Side-chain replacements in an antibody Fv directed at an archaeal uracil-DNA glycosylase

The target was an archaeal uracil-DNA glycosylase, or possibly one domain of it. Enzymes of this family remove uracil from DNA. The binder was an antibody Fv, with heavy (HC) and light (LC) chains numbered sequentially and not by an antibody convention. All structures and outcomes here were a prediction model's reading of the interface, and none was measured in a laboratory.

Target sequence: MVECKWYRVCPIRRFVEEGKIERRWVEEYCLRDFRKCIRFQLEERGISHPDEMLPNGELREELSMRRHI

Starting Fv: VH: EVQLQQSGVELVRAGSSVKMSCKASGYNITLHSMNWVKQRPGQGLEWIGYNVALFNYTTYNEKFKGKTTLTVDKSSNTAYMQLRSLTSEDSAVYFCARDESGSLPRGFGYWGQGTTLTVSS VL: DIQMTQIPSSLSASLGDRVSISCRASQDVGILLNWYQQKPDGTIKLLIYFIDRLHSGVPSRFSGSGSGTDYSLTISNLEQEDIATYFCQQGDYYPYTFGGGTKLEIK

Predicted complex (target, then binder):
Amino acid sequence: MVECKWYRVCPIRRFVEEGKIERRWVEEYCLRDFRKCIRFQLEERGISHPDEMLPNGELREELSMRRHI
Amino acid sequence: EVQLQQSGVELVRAGSSVKMSCKASGYNITLHSMNWVKQRPGQGLEWIGYNVALFNYTTYNEKFKGKTTLTVDKSSNTAYMQLRSLTSEDSAVYFCARDESGSLPRGFGYWGQGTTLTVSS
Amino acid sequence: DIQMTQIPSSLSASLGDRVSISCRASQDVGILLNWYQQKPDGTIKLLIYFIDRLHSGVPSRFSGSGSGTDYSLTISNLEQEDIATYFCQQGDYYPYTFGGGTKLEIK
């Protein structure tokens, strides 16, 4: 099993733990094929990326919201 | 060498708007997020939000949503923050701050010198 | 919002002393806990990120520790240049929040 070196500090882990996104994001990227993760690729290049960007590059603005419609 | 140079002191009337700048040098502003932080005299720091220009993406602290607009002008390598409907509560020093390198998802490694805003009635 | 409580709000110490500043989060913020220094002229610098990792150019007399909700910044062998206000900051939950600050003076 190969874990992404950024897993413990990555917002994706937190969002899954909070139930805001599906567990499959962690299972398919962070704990499996982390090199296909867009977040990982940008991080290795030193490029900032939104916390709300999923491993496939999709932005989900609602992830930064607490309980607003 | 990364540097963030902020615009000068602002004295403005309540009810008006102000737009302050943060000029980046030593890197391409689109490749790193730009955060904004408010500090009222004798008080702590409040995170306002950030812009990630490469992704045309902005996230605001909910407290400041509607009060602020964060933008980036790529051609001048400059970030801007606009505050609207100013009140005395907006009087503060405002900092721009860049995220530390992409290997560290949080932490503001580079700070501007701050812009002092005074709102008069 | 996660409250970050710093103790003490101010302290006075002598050159060469060792001091510690406490930062408590209202809930667990993991390892996403940072420390900043604000000099009297208002300039702010990152000191420590991820609880205990020194930012580039920061003297080794600065150190951080903690876990869960309790964190600390320790400054060994205090020097005149350490006169500043120190802030902790959590980056795990939106909105990111800072402690109220600890003003350090050297007598």
């Amino acid at each position: 099993m190969v874990e992404c070196k950024w897993y413990r500090v990555c917002p994706i882990r937190r969002f899954v733990e909070e139930g805001k996104i599906e567990r499959r994001w962690v299972e398919e990227y962070c704990l499996r094929d982390f090199r296909k993760c867009i977040r990982f690729q940008l991080e290795e290049r030193g490029i900032s990326h939104p916390d709300e960007m999923l491993p496939n590059g999709e932005l989900r603005e609602e992830l930064s919201m607490r309980r607003h419609i | 060498e990364v540097q963030l140079q902020q615009s000068g002191v602002e004295l403005v009337r309540a009810g008006s708007s102000v737009k302050m700048s943060c000029k980046a040098s030593g890197y391409n502003i689109t490749l790193h997020s730009m955060n904004w932080v408010k500090q009222r005299p004798g008080q702590g720091l409040e995170w306002i939000g950030y812009n990630v220009a490469l992704f045309n993406y902005t996230t605001y602290n909910e407290k400041f949503k509607g009060k602020t607009t964060l933008t980036v002008d790529k051609s001048s390598n400059t970030a801007y923050m606009q505050l609207r409907s100013l009140t005395s509560e907006d009087s503060a020093v405002y900092f721009c701050a860049r995220d530390e390198s992409g290997s560290l998802p949080r932490g503001f490694g580079y700070w501007g010198q701050g812009t002092t805003l005074t709102v008069s009635s | 919002d996660i409250q970050m409580t710093q103790i003490p709000s101010s302290l006075s110490a002598s050159l060469g002393d060792r001091v510690s500043i406490s930062c408590r989060a209202s809930q667990d913020v993991g390892i996403l806990l940072n420390w900043y220094q604000q000099k009297p002229d208002g300039t702010i610098k990152l000191l420590i990120y991820f609880i205990d990792r020194l930012h580039s150019g920061v003297p080794s007399r600065f150190s951080g520790s903690g876990s869960g909700t309790d964190y600390s910044l320790t400054i060994s062998n205090l020097e005149q240049e350490d006169i500043a206000t120190y802030f902790c900051q959590q980056g795990d939950y939106y909105p990111y929040t800072f402690g109220g600050g600890t003003k350090l003076e050297i007598k």

The site centred on a target loop running from Gly46 to Met53, flanked by helical Glu43 and Glu61, with a second patch from Trp6 to Arg14. In the starting design, HC CDR-H1 and CDR-H2 lay against the loop and CDR-H3 hydrogen-bonded to Glu43. The LC met target Val9, Arg14, Asp51 and Glu52. Residues marked HC or LC belong to the binder, and all others to the target.

Mutant 1. LC I31Y with LC R53E was predicted to be neutral relative to the starting design. LC Ile31 had rested on Val9, and the larger tyrosine reached Arg8 as well. LC position 53 had no lasting target contact with either charge. The added surface apparently offered little, and the starting design was retained.

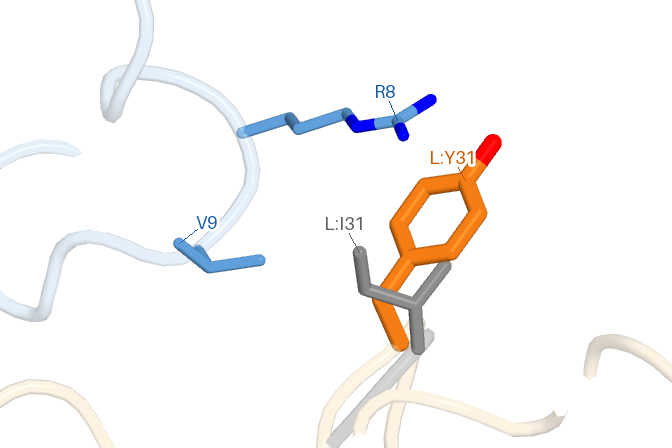
LC I31Y beside target Arg8 and Val9, with the old side chain gray, the new one orange and target residues blue. Here and below, any dashes link polar atoms that lie close in one sampled model; the text counts only contacts that most of the models share.

Mutant 2. The combination of HC Y57R, HC G102F, LC Y94Q and LC Y96R came out level with the starting design in the prediction. HC Arg57 exchanged tyrosine's hydrogen bond to Glu52 for salt bridges with Glu52 and Glu61. HC Phe102 spread over Trp6, Val9 to Pro11, Glu43 and His49, where glycine had made little contact. However, LC Gln94 bonded to Asp51 but no longer to Glu52, and LC Arg96 lost tyrosine's bond to Asp51. Gains and losses may have cancelled, and nothing was kept.

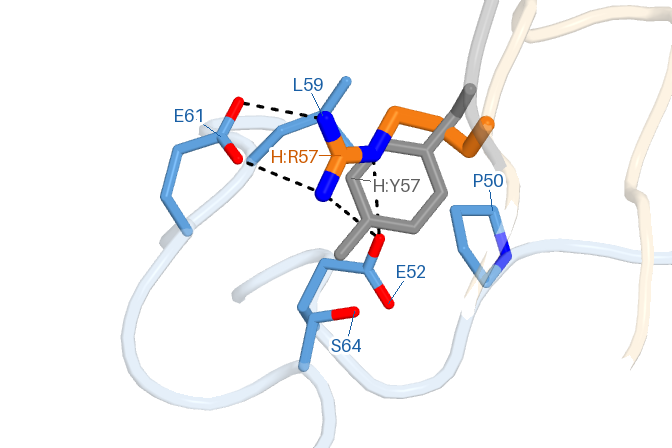
HC Y57R with target Pro50, Glu52, Leu59, Glu61 and Ser64.

Mutant 3. With HC S101R and HC P105I, the Fv was predicted to bind better. HC Ser101 had only grazed Glu43, whereas arginine lay against Gly46. HC Ile105 gave up proline's faint contact with Val9, and neighbouring HC Arg106 gained a hydrogen bond to the Val9 backbone. A long cationic side chain may suit this acidic region, or removing proline may have let CDR-H3 settle differently. Both replacements were carried forward as the best design so far.

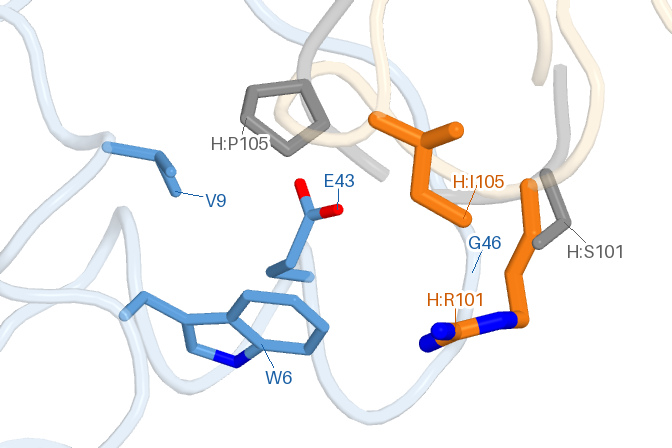
HC S101R and HC P105I with target Trp6, Val9, Glu43 and Gly46.

Mutant 4. HC Y57W and LC F50L together performed much like the best design so far in silico. Tryptophan preserved tyrosine's packing and its hydrogen bond to Glu52, and extended to Arg60. LC Phe50 had leaned on Trp6, but leucine only brushed Val9. HC Tyr50 gained bonds to Asp51 and Glu52, while HC Ser33 and HC Gly102 lost theirs to Ser48. The pair was not adopted.

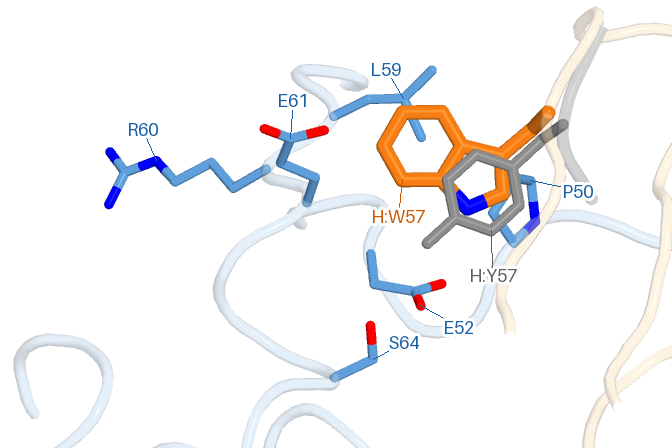
HC Y57W among target Pro50, Glu52, Leu59, Arg60, Glu61 and Ser64.

Mutant 5. Pairing HC F55S with HC G102N put the design far behind in the prediction. HC Phe55 had covered His49, Pro50 and Met53, while serine scarcely reached Pro50. HC Asn102 lay against Ile47 and Ser48 without glycine's backbone hydrogen bonds to Gly46 and Ser48. Uncovering a largely nonpolar patch was a plausible cost, although the two replacements were not separated. Both were discarded.

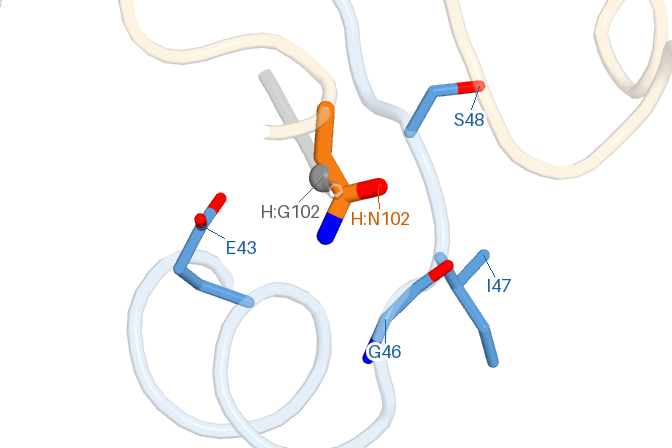
HC G102N near target Glu43, Gly46, Ile47 and Ser48.

Mutant 6. The replacements HC R106L and LC F50S were predicted to be deleterious. Leucine removed a positive charge from the vicinity of Arg14, but also the hydrogen bond that HC Arg106 had made to the Val9 backbone. LC Ser50 lost phenylalanine's contact with Trp6, against which HC Ile105 now packed. Neither new residue engaged the target, so any electrostatic relief seemed too small to cover the losses. The best design so far stood.

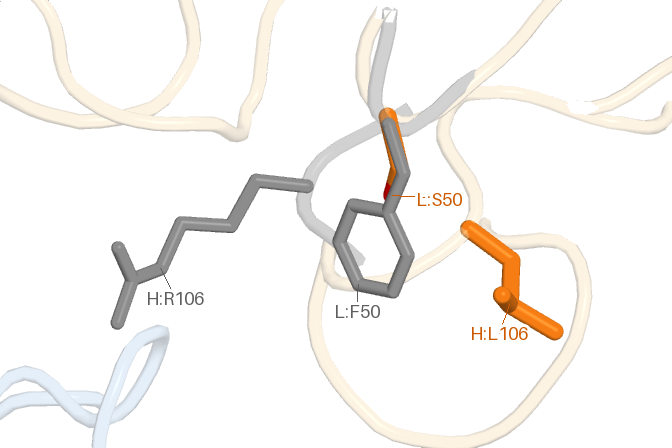
HC R106L and LC F50S, with the old binder laid onto the new pose and no target residue near enough to draw.

Mutant 7. A design bearing HC L31N, HC R101G, HC L104P and LC H55A underperformed in silico. HC position 31 kept its main-chain bond to Ser48, and LC position 55 stayed clear of the target. HC Gly101 traded arginine's contact with Gly46 for a backbone bond to Ser48. HC Leu104 had packed against Trp6 and Glu43 and bonded to Glu43 through its backbone. Proline, which has no amide hydrogen to donate, lost that bond and lay against Val9 and Pro11 instead. The rearranged CDR-H3 was the likeliest cause, and the set was dropped.

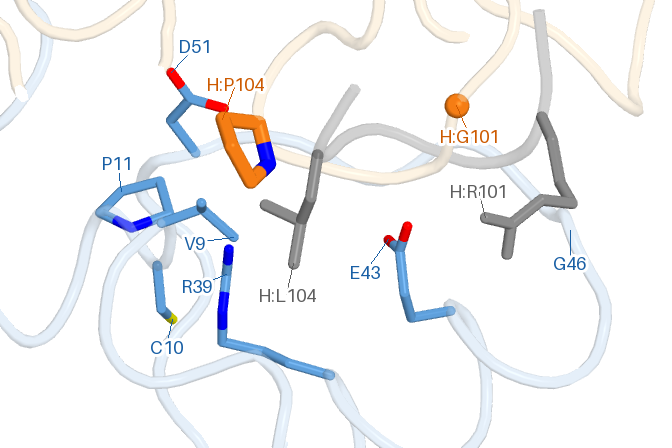
HC L104P and HC R101G with target Val9, Cys10, Pro11, Arg39, Glu43, Gly46 and Asp51.

Mutant 8. HC E100L combined with LC D92E was superior by the score. LC Asp92 had formed a salt bridge with Arg14 alone. Glutamate, one methylene longer, paired with both Arg13 and Arg14, and also packed against Arg14 and bonded to it through the backbone. Neighbouring LC Tyr93 regained contact with Arg14. HC position 100 had no persistent target contact before or after, although losing an acid from a loop facing Glu43 could have helped indirectly. Both replacements joined the best design so far.

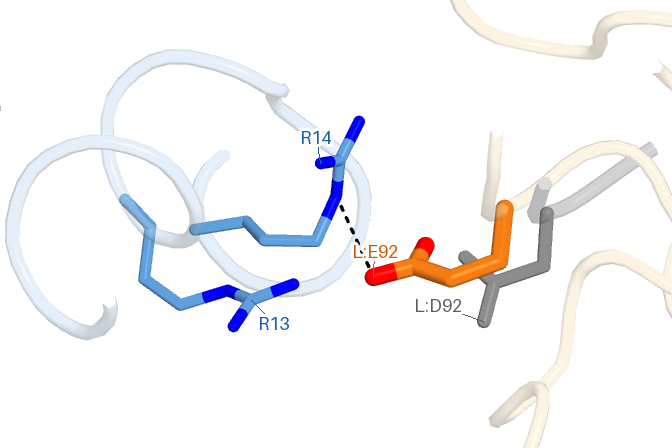
LC D92E facing target Arg13 and Arg14.

Mutant 9. For HC Y57A with HC G102N, predicted binding was essentially unchanged. Alanine retained only Pro50 from tyrosine's broad footprint. HC Asn102 lost glycine's bond to Ser48 but hydrogen-bonded to Glu43 and touched Trp6. Either these contacts compensated, or HC Tyr57 mattered less than its footprint suggested. Since asparagine was tolerated here, suspicion for mutant 5 fell mainly on HC F55S. Neither replacement was kept.

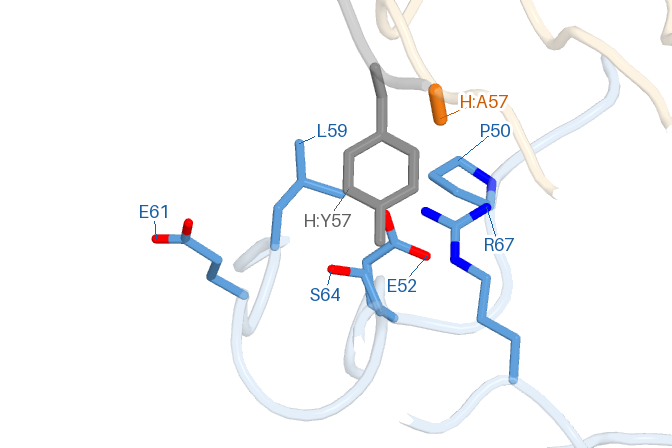
HC Y57A with target Pro50, Glu52, Leu59, Glu61, Ser64 and Arg67.

Mutant 10. HC V52L, HC R101Q, LC R53E and LC H55Q were jointly predicted to be neutral. Leucine packed against Ser48, His49 and Pro50, which valine had only skimmed. HC Arg101, by then hydrogen-bonded to the backbone of Glu43 and Glu44, gave way to a glutamine that made only slight contact. Both LC positions remained away from the target. Better filling at HC position 52 may have offset the lost bonds, and the set was not adopted.

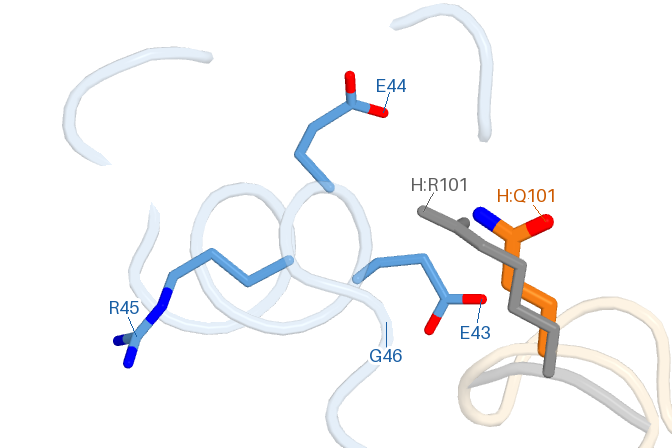
HC R101Q beside target Glu43, Glu44, Arg45 and Gly46.

Mutant 11. The Fv carrying HC L31Y, HC S33N, LC E92D and LC Y94L was predicted to bind worse. The HC replacements preserved the backbone bonds to Ser48 and added packing on Ile47 and Ser48. LC Asp92 still paired with both arginines, but lacked glutamate's packing and backbone bond to Arg14. LC Leu94 lost tyrosine's hydrogen bonds to Asp51 and Glu52 and hardly reached Asp51. The looser fit of CDR-L3 probably accounted for the decline, and all four were rejected.

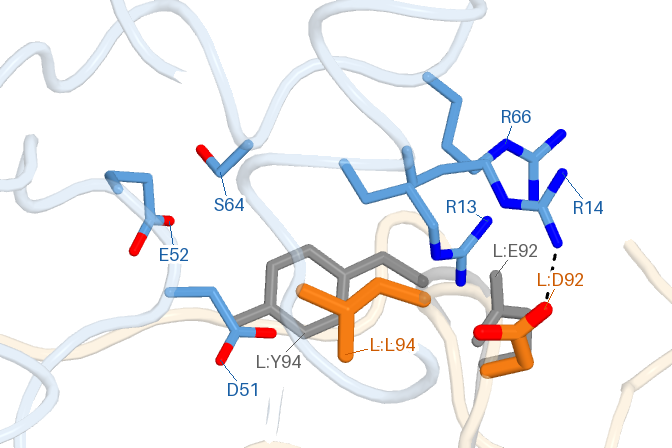
LC Y94L and LC E92D with target Arg13, Arg14, Asp51, Glu52, Ser64 and Arg66.

Mutant 12. HC Y57Q with HC R101T was inferior by the score. HC Gln57 touched only Pro50, and HC Thr101 lost arginine's bonds to the Glu43 and Glu44 backbone. HC Gly102 also let go of Ser48. Each position had lost similar contacts in a neutral mutant, so the decline may have reflected losing both sets together without compensation. The best design so far was unchanged.

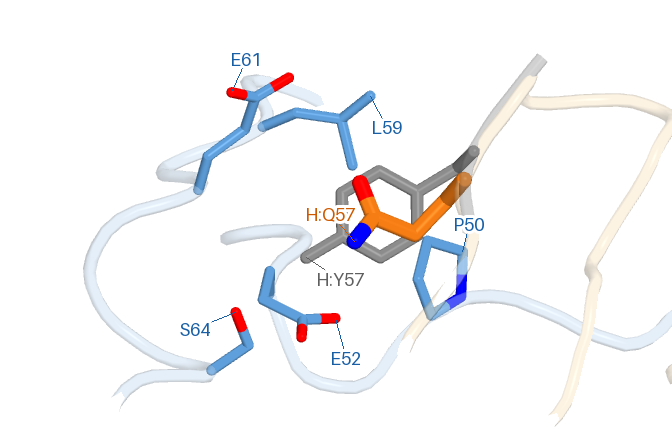
HC Y57Q with target Pro50, Glu52, Leu59, Glu61 and Ser64.

Mutant 13. Introducing HC F55Y and LC Y93L left the design about even in the prediction. HC Tyr55 still covered His49, Pro50 and Met53, though it lost Leu42. LC Leu93 gave up tyrosine's contact with Arg14. Keeping a ring at HC position 55 appeared sufficient, and the other two contacts seemed dispensable. Neither replacement was carried forward.

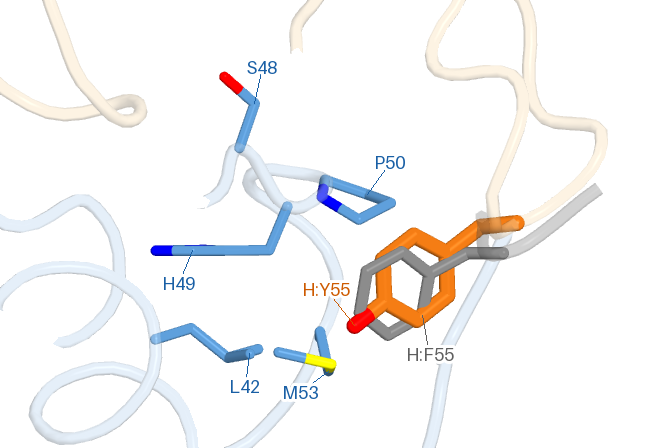
HC F55Y against target Leu42, Ser48, His49, Pro50 and Met53.

Mutant 14. With HC V52I, LC I31L, LC H55A and LC Y94F, the design outperformed the best design so far in silico. HC Ile52 pressed against Ser48, His49 and Pro50 more fully than valine. LC Leu31 added Arg8 to the Val9 contact, and LC position 55 remained uninvolved. LC Phe94 lost tyrosine's hydrogen bonds and its contact with Ser64 but still lay on Asp51, suggesting that the hydroxyl was unnecessary. Closer nonpolar packing was a reasonable explanation, though no single replacement could be credited. All four were retained.

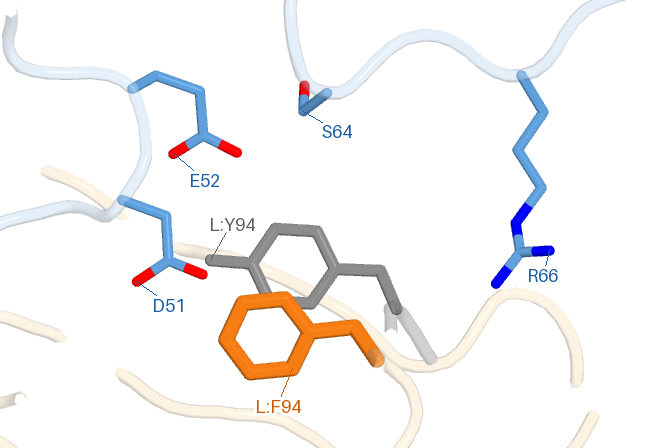
LC Y94F with target Asp51, Glu52, Ser64 and Arg66.

Mutant 15. HC I52V together with HC G102S came out behind in the prediction. Valine kept His49 and Pro50 but withdrew from Ser48. HC Ser102 bonded to Glu43 in place of glycine's backbone bonds to Gly46 and Ser48. HC Ser33 also lost its bond to Ser48, and HC Arg101 its contacts with Glu44 and Gly46. The grip on the target loop seemed to have loosened from both sides, and the pair was discarded.

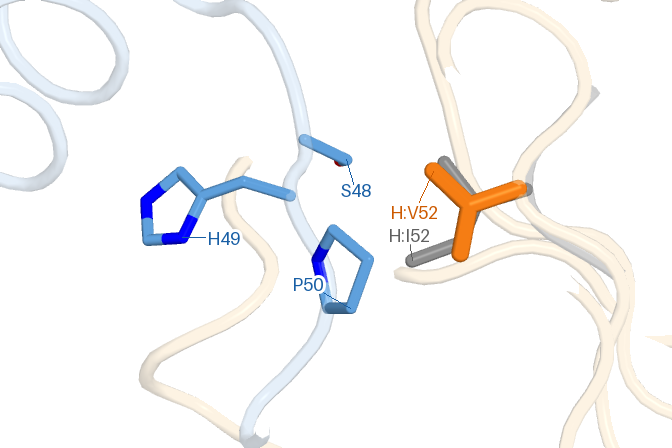
HC I52V beside target Ser48, His49 and Pro50.

The best design overall was mutant 14, which carried HC V52I, E100L, S101R and P105I and LC I31L, H55A, D92E and Y94F. It came out far ahead of the starting design in the prediction, with a confidently modelled interface.

Final Fv: VH: EVQLQQSGVELVRAGSSVKMSCKASGYNITLHSMNWVKQRPGQGLEWIGYNIALFNYTTYNEKFKGKTTLTVDKSSNTAYMQLRSLTSEDSAVYFCARDLRGSLIRGFGYWGQGTTLTVSS VL: DIQMTQIPSSLSASLGDRVSISCRASQDVGLLLNWYQQKPDGTIKLLIYFIDRLASGVPSRFSGSGSGTDYSLTISNLEQEDIATYFCQQGEYFPYTFGGGTKLEIK

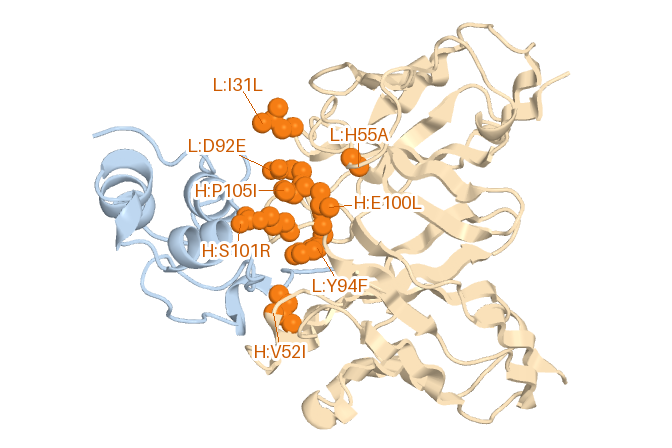
The final complex, with the target pale blue, the binder pale orange and side chains that differ from the start shown as orange spheres.

Because replacements were always made in groups, preferences at single positions remained inferences. The predictions favored a close hold on the target stretch from Glu43 to Met53. HC Leu31, Ser33, Asp99 and Gly102 hydrogen-bonded to Ser48, and HC Ser103 and Leu104 to Glu43, largely through the binder's main chain. Around His49 and Pro50, the preferred side chains were an aliphatic one slightly larger than valine at HC position 52 and an aromatic ring at HC position 55. Arginine at HC position 101 suited the backbone of Glu43 and Glu44. On the LC side, the predictions favored glutamate at position 92 against Arg13 and Arg14, nonpolar contact with Trp6 and Val9 from positions 50, 31 and 32, and phenylalanine at position 94 over Asp51.

HC position 57 tolerated several side chains despite its many contacts, and LC positions 53 and 55 made no lasting ones. The changes to avoid, each seen only alongside others, were serine in place of the ring at HC position 55 or LC position 50, proline at HC position 104, and leucine at HC position 106 or LC position 94. Small residues at HC position 101 and serine at HC position 102 also accompanied weaker predicted binding.